A surface built from stacked helices mixes greasy side chains with hydroxyls, amides and charges, and a binder has to cover the first kind without stranding the rest. The target here is a putative TPR domain protein from Acaryochloris marina, and the binder is a 63-residue miniprotein with two helices. All structures are modelled, and every effect on binding comes from calculation rather than experiment.

Target: MRSFLEIALDKAIELDPDYVIAYFRRGTARLNLKEYPKTIADLNKVIELDPEFAAAYVSRGISYTYLMKYSRAFSDYNKAIELNREFAAAYAIRRATYVLIGNLTQGKQDIQTAAQLFKQQNIPEGYEMTINFLKQLEFSR

Starting binder: DILGDPKEPAYAFFAIYAIIKLIAERYKENGTPKQQKLGEALDKLLENFNEEAFEEFLKLLAE

Here is the predicted structure of the unmutated complex.
């Protein structure tokens, strides 16, 4: 179950228990491995050490969405956007989470905002994913 | 750190990929017929993305 990356990050954290980036990297690796409770624990530590780490809120929100804790997920997405109003991915993910729970009307402005921000920031892969997601929503009714 | 930057393409790709994949999985497994159709379409959308870019993101996590 544990990757080489997770093992290396464990050692980095043992050497420096306040190493914010090591917790974020381990949390991200755990999210990719679908280890959601462990991901949340790591991201809680990131937020404790740096409460303005916007990406940690987004990743914790995604983990809460996997666990069907949608109220907590939206709180985290909202916090990430509050911390950085130009966080294109956070807007896209908030819209996607509304879609997941069956609410196709909420967050329509978010997906438009995300696409605009990805274009302005020269992130074409994010723009393309956002536009294609939007098209699929229209065809699925 | 690059991975924590909201404007970093690698993190944006990872985060959006993760949530779209979640929707696709949930809708295919437990969705209405309309949701299952959307889930299949989202899987197809994800198949068109470069997995090498995702693997590069995973390498950045190791640095």
């Amino acid at each position: 179950m544990r990757s080489f990356l997770e093992i290396a990050l464990d050692k980095a954290i043992e050497l420096d228990p306040d190493y914010v980036i090591a917790y974020f990297r381990r949390g991200t690796a755990r999210l990719n491995l679908k280890e959601y409770p462990k991901t949340i624990a790591d991201l809680n530590k990131v937020i404790e050490l740096d409460p303005e780490f916007a990406a940690a809120y987004v990743s914790r929100g995604i983990s809460y969405t996997y666990l069907m804790k949608y109220s907590r997920a939206f709180s985290d997405y909202n916090k990430a956007i509050e911390l950085n109003r130009e966080f294109a991915a956070a807007y896209a993910i908030r819209r996607a989470t509304y879609v997941l729970i069956g609410n196709l009307t909420q967050g329509k402005q978010d997906i438009q905002t995300a696409a605009q921000l990805f274009k302005q920031q020269n992130i074409p892969e994010g723009y393309e994913m956002t536009i294609n997601f939007l098209k699929q929503l229209e065809f699925s009714r | 750190d690059i991975l924590g930057d909201p404007k970093e393409p690698a993190y944006a790709f990872f985060a959006i990929y993760a949530i779209i994949k979640l929707i696709a999985e949930r809708y295919k497994e437990n969705g209405t017929p309309k949701q299952q159709k959307l889930g299949e379409a989202l899987d197809k959308l994800l198949e068109n993305f470069n997995e090498e870019a995702f693997e590069e993101f995973l390498k950045l996590l190791a640095e």

The starting binder is the first lead. Mutations are always in the binder, and target residues are marked as such.

In round 1, D1F+F14L+E25R is predicted to impair binding. In the first helix, F14 lies against target T28, L31 and N32, whereas the smaller leucine only grazes T28. N-terminal D1 gives up its salt bridge to target R25, and E25R puts a positive charge where an acid paired with target K34. Any of these losses could contribute.

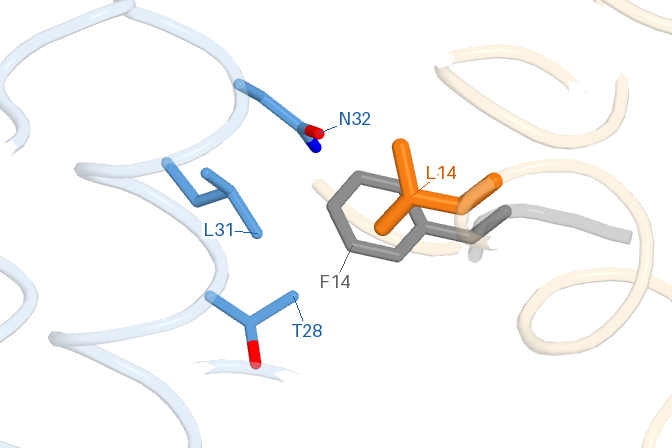
F14L beside target T28, L31 and N32, with the old side chain gray, the new one orange and target residues blue. Each close-up shows one of several predicted models, with close polar atoms joined by dashes; the description keeps to bonds found in a majority of the models.

In round 2, I23V+Y27F outperforms the start in silico and becomes the current lead. Further along the first helix, valine keeps target A96 and L100 but lets go of F133. Phenylalanine trades a hydrogen bond to the backbone of target V99 for packing against that residue, and retains L100. This greasy patch may prefer purely nonpolar partners, though the two effects cannot be separated.

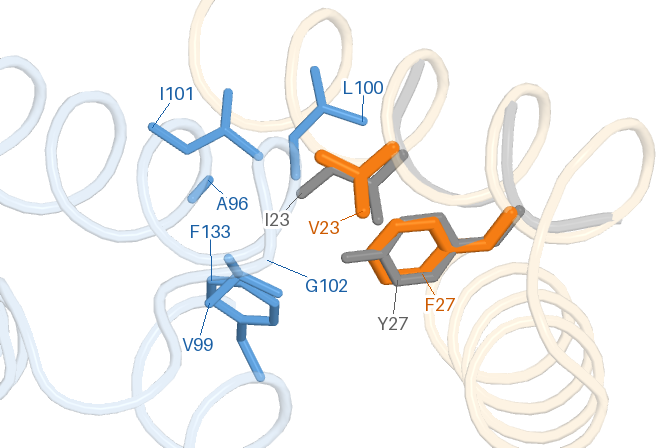
I23V+Y27F near target A96, V99, L100 and F133.

Round 3 brings Y11F+R26Y+F49Y, which is predicted to bind worse. F11 still sits among target F24, A55 and F87 but, lacking the hydroxyl, no longer hydrogen bonds to S59 or the A55 backbone. Y26 retains only target L100, while Y49, in the second helix, gains a hydrogen bond to target N32's distant counterpart in the chain, N132. Leaving polar groups unpaired beside a buried ring is a plausible cost.

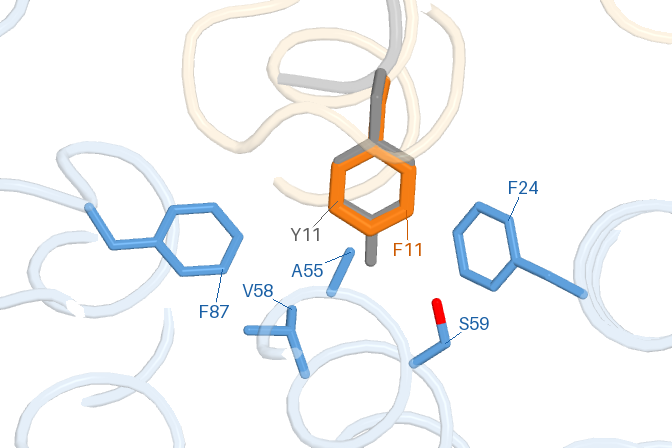
Y11F among target F24, A55, V58, S59 and F87.

In round 4, G4T+P6K+I19T leaves predicted binding about the same. Neither new loop residue holds the target steadily, so proline's contacts with target N84 and F87 disappear. In mid-helix, T19 keeps target I93 but loses T65 and A96. New contacts elsewhere, including binder I16 with target I93, may compensate.

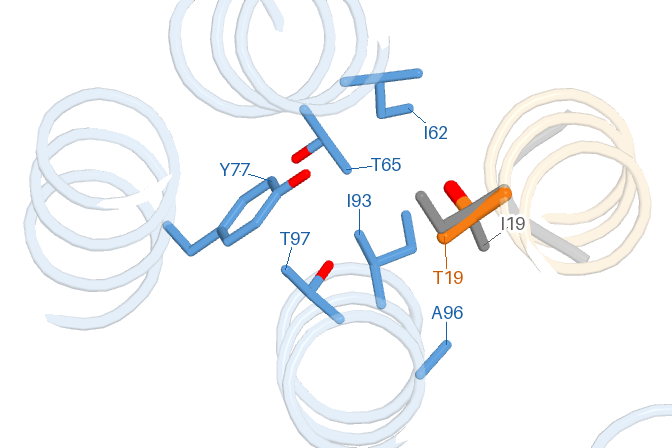
I19T near target T65, I93 and A96.

G4D+P6I+Y11L, in round 5, underperforms by a wide margin in silico. Leucine reaches target F24 and A55 but loses F87 and the tyrosine's hydrogen bonds. D4 finds no steady partner, and I6 shifts to target I21 and F24. Removing both ring and hydroxyl at position 11 is a likely cause, although the loop changes too.

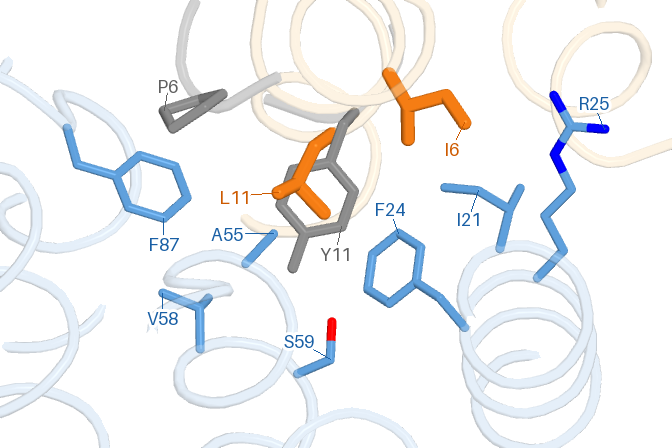
Y11L+P6I with target I21, F24, A55, S59 and F87.

Round 6, L3Q+F49Y, makes little difference to predicted binding. Q3 leaves target F24 and R25 for I21. Y49 stays on target M129 and exchanges packing on E128 for a hydrogen bond to N132, with no evident net benefit.

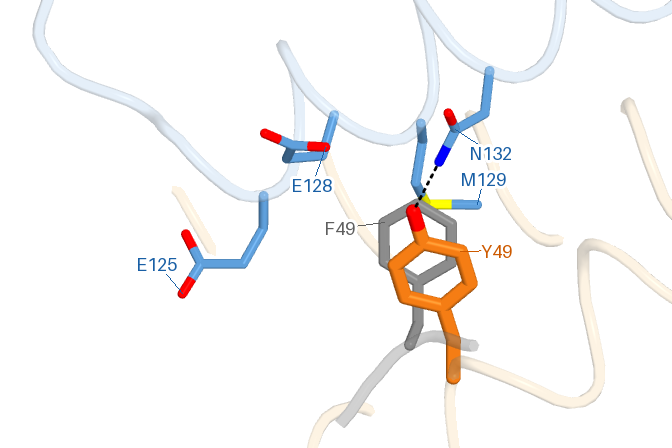
F49Y near target E128, M129 and N132.

In round 7, D1S+A12Q+F49Y is predicted to improve binding and takes over as the current lead. In the first helix, A12 touches only target F118; glutamine also reaches F87 and A89 and hydrogen bonds to the A89 backbone. S1 gives up the salt bridge with target R25, and Y49 bonds to the target M129 backbone. Since F49Y brings no gain in earlier combinations, Q12 is the likeliest contributor, though it is not tested alone.

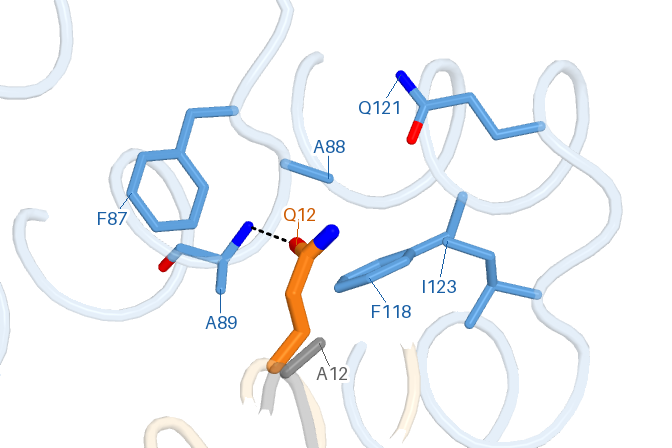
A12Q among target F87, A89 and F118.

Round 8 tests A41G+Y49L+L61A, which performs on a par with the current lead in silico. In the second helix, position 41 only brushes target Q136 either way, and L49 keeps target M129 without the hydrogen bond. A61 abandons nearly all of leucine's packing on target L5, R25, T28 and A29, suggesting that this end contributes less than its contacts imply.

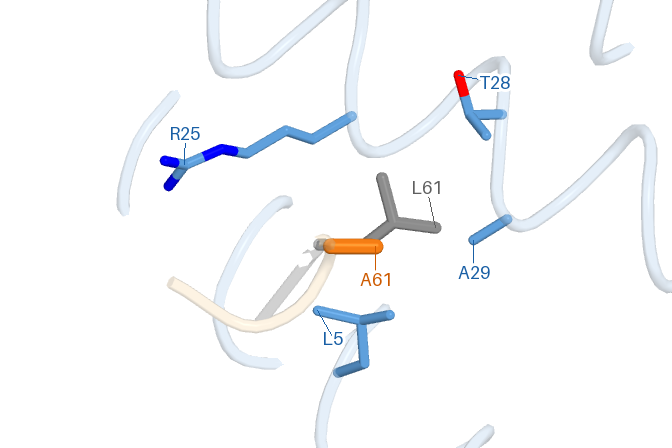
L61A beside target L5, R25, T28 and A29.

With P6W+I19F, round 9 is predicted to bind worse. Tryptophan moves from target F87 to I21, F24 and R25. F19 adds target I62, T97 and F133 to its contacts, but binder I16 loses target A92 and binder L22 loses target T65. The extra bulk may displace neighbours that already fit.

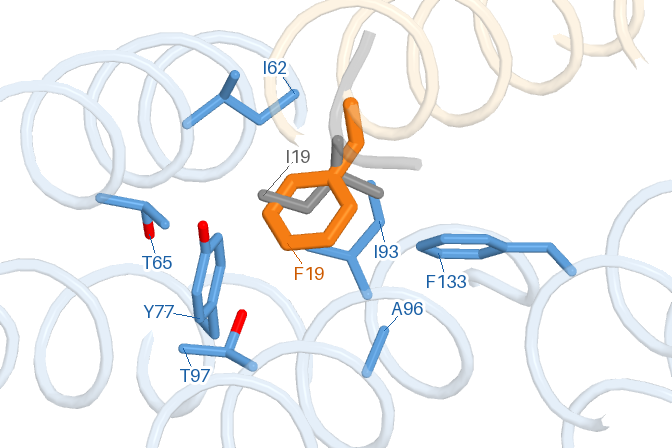
I19F among target I62, T65, I93, A96, T97 and F133.

In round 10, P6M+R26M+E63D underperforms in silico. R26 hydrogen bonds to target Y70 and the Y66 backbone and lies against M68 and L100; methionine keeps only L100. M6 leaves target F87 for F24 and A55, and the C-terminal residue loses its backbone hydrogen bond to target R25. The cost cannot be assigned to one site.

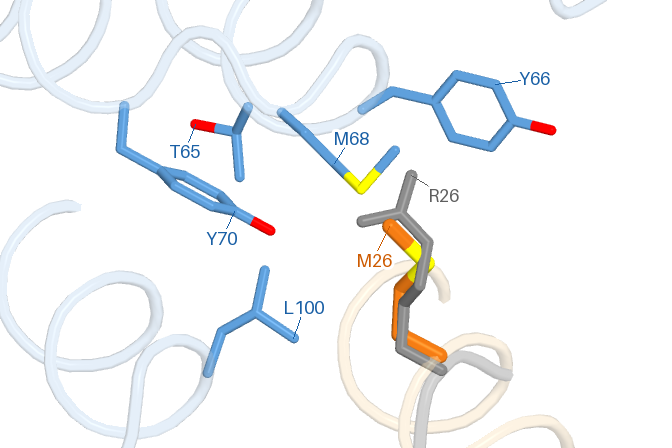
R26M near target Y66, M68, Y70 and L100.

Predicted binding holds steady in round 11 with F13L+L22A+A53V. L13 preserves the contacts with target E125 and M129, so a ring seems unnecessary there, and V53 has no lasting partner. A22 loses target T65 and L100, but new backbone hydrogen bonds from binder A18 and A22 to target Y66 may offset that.

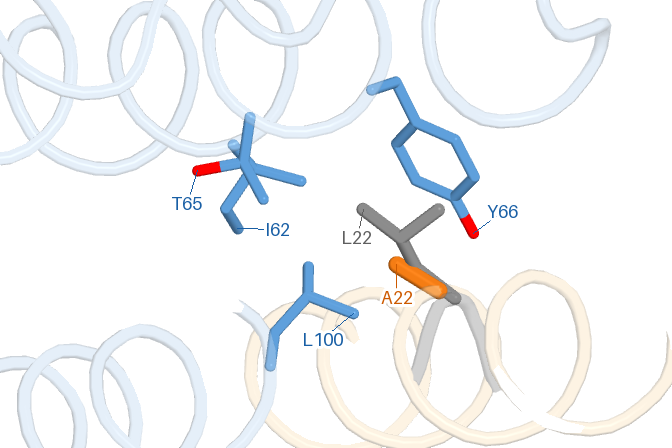
L22A near target T65, Y66 and L100.

Round 12, I20M+K34H+L61W, is predicted to impair binding. M20 keeps target F133 but loses M129, and neither H34 nor W61 makes steady contact. Binder L38 and L42 also come off target Q136. Because alanine is tolerated at position 61, poor accommodation of tryptophan is a better guess than the loss of leucine's packing.

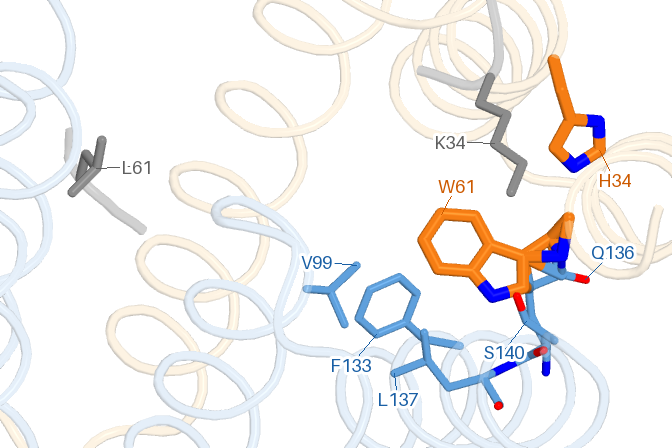
L61W+K34H, with the old binder laid onto the new pose and target F133, Q136, L137 and S140 drawn.

In round 13, E25V+L38Q is predicted to bind worse. Valine cannot form the salt bridge to target K34, which is also lost in the unfavorable round 1. In the second helix, Q38 replaces packing on target Q136 and S140 with a hydrogen bond to the Q136 backbone, perhaps a poor return for burying an amide.

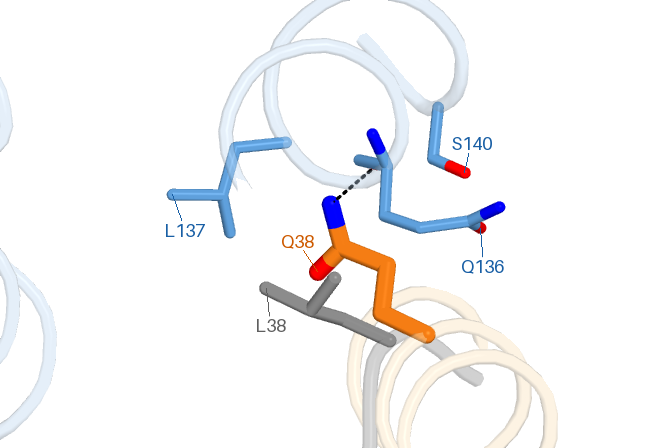
L38Q beside target Q136, L137 and S140.

Y11H+I19T+F27M, in round 14, is predicted to impair binding severely. The model gives no reliable placement for the binder, so new contacts cannot be read. The mutations remove tyrosine's fit at target F24, A55, S59 and F87 and alter the packing near target I93 and L100. With I19T tolerated in round 4, suspicion falls on H11 and M27.

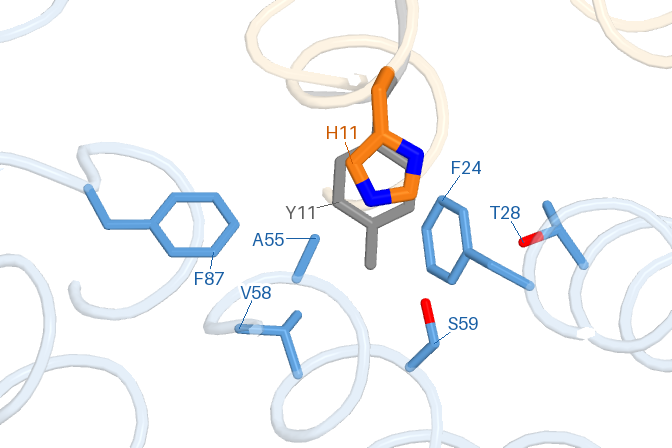
Y11H with target F24, A55, S59 and F87.

In round 15, R26Y+L45M matches the current lead in silico. Y26 loses the hydrogen bonds to target Y66 and Y70 and keeps only L100, while M45, in the second helix, rests on target N132 as leucine does. Either arginine's network is dispensable or methionine masks its loss.

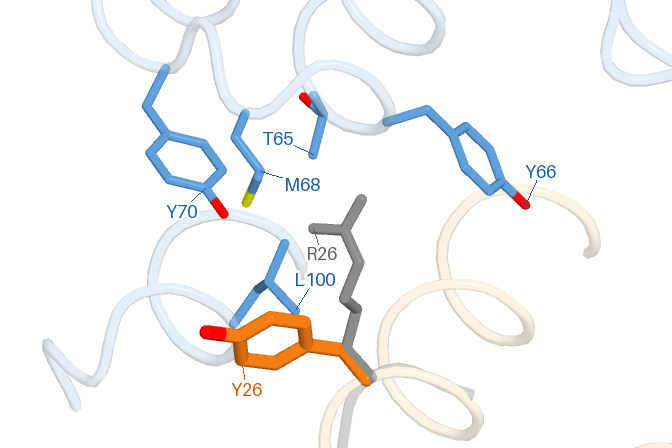
R26Y near target Y66, M68, Y70 and L100.

Round 16 introduces G4Q+K34P, with no appreciable change in predicted binding. Position 4 skims target I21 before and after, and proline loses only the binder lysine's glancing contact with target S140 and R141. Both sites appear peripheral.

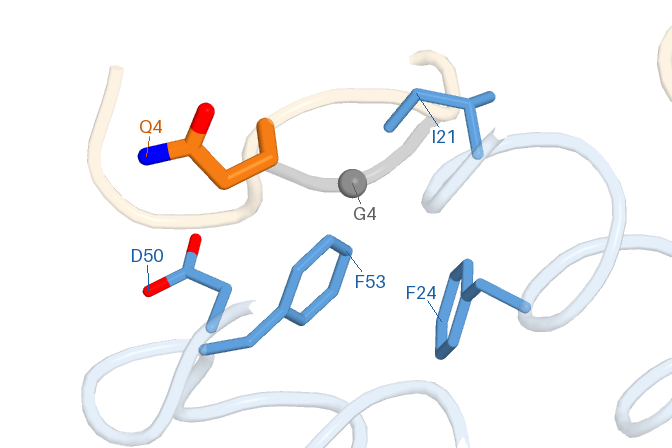
G4Q near target I21, F24 and F53.

A53E+L61M is likewise neutral in silico in round 17. E53 brings a like charge close to target E125, while M61 keeps target L5, R25 and T28. Any repulsion may be softened by solvent or balanced by small packing gains elsewhere.

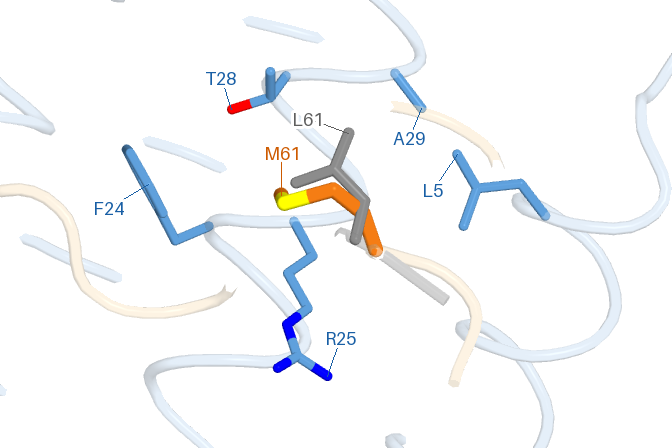
L61M beside target L5, R25, T28 and A29.

In round 18, L45M+E52K is predicted to bind better and becomes the current lead. M45 now spans target N132 and Q136. Binder E52 has no steady partner, but lysine lies against target E125, a better charge match even though no salt bridge is seen. L45M gives no net gain in round 15, which points tentatively to K52 or to the pair.

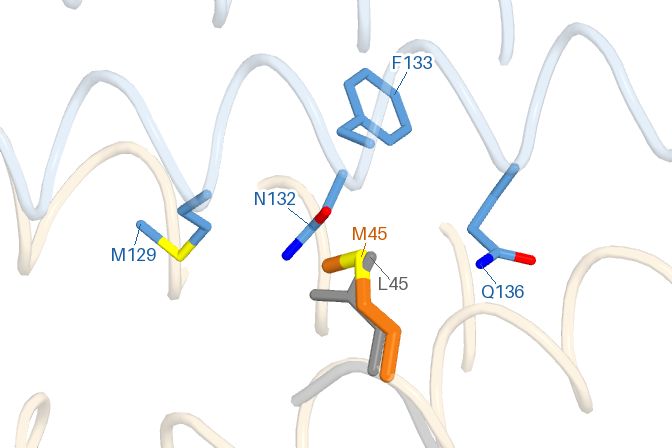
L45M near target N132, F133 and Q136.

This design is the overall best, carrying D1S+A12Q+I23V+Y27F+L45M+F49Y+E52K. It is predicted to bind far better than the start, with a confidently modelled interface.

Final binder: SILGDPKEPAYQFFAIYAIIKLVAERFKENGTPKQQKLGEALDKMLENYNEKAFEEFLKLLAE

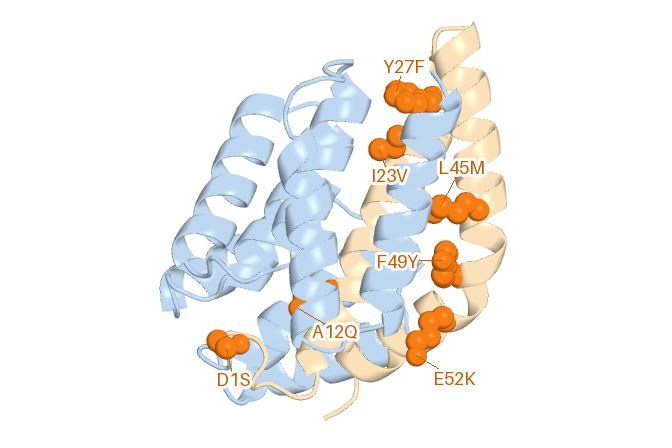
The final complex, with the target pale blue, the binder pale orange and side chains that differ from the start as orange spheres.

The predictions favor a largely nonpolar first helix with a few well-placed polar groups. Binder Y11 is the clearest anchor, with its ring against target F24 and F87 and hydrogen bonds to S59 and the A55 backbone; every design replacing it fares worse. Glutamine suits position 12, where it reaches the target backbone at A88 and A89. Binder F14, I16, I19, I20, V23 and F27 supply hydrophobic packing, and an acid at 25 complements target K34. In the second helix, the favored residues are L38 and M45 along target Q136, and a positive side chain at 52 near target E125.

Binder positions 4, 13, 22, 26 and 49 look more forgiving. The changes to avoid, all inferred from combined mutations, are large rings at 19 or 61, bulky nonpolar replacements for P6, a smaller side chain at 14, a polar one at 38, and loss of the acid at 25 or the tyrosine at 11.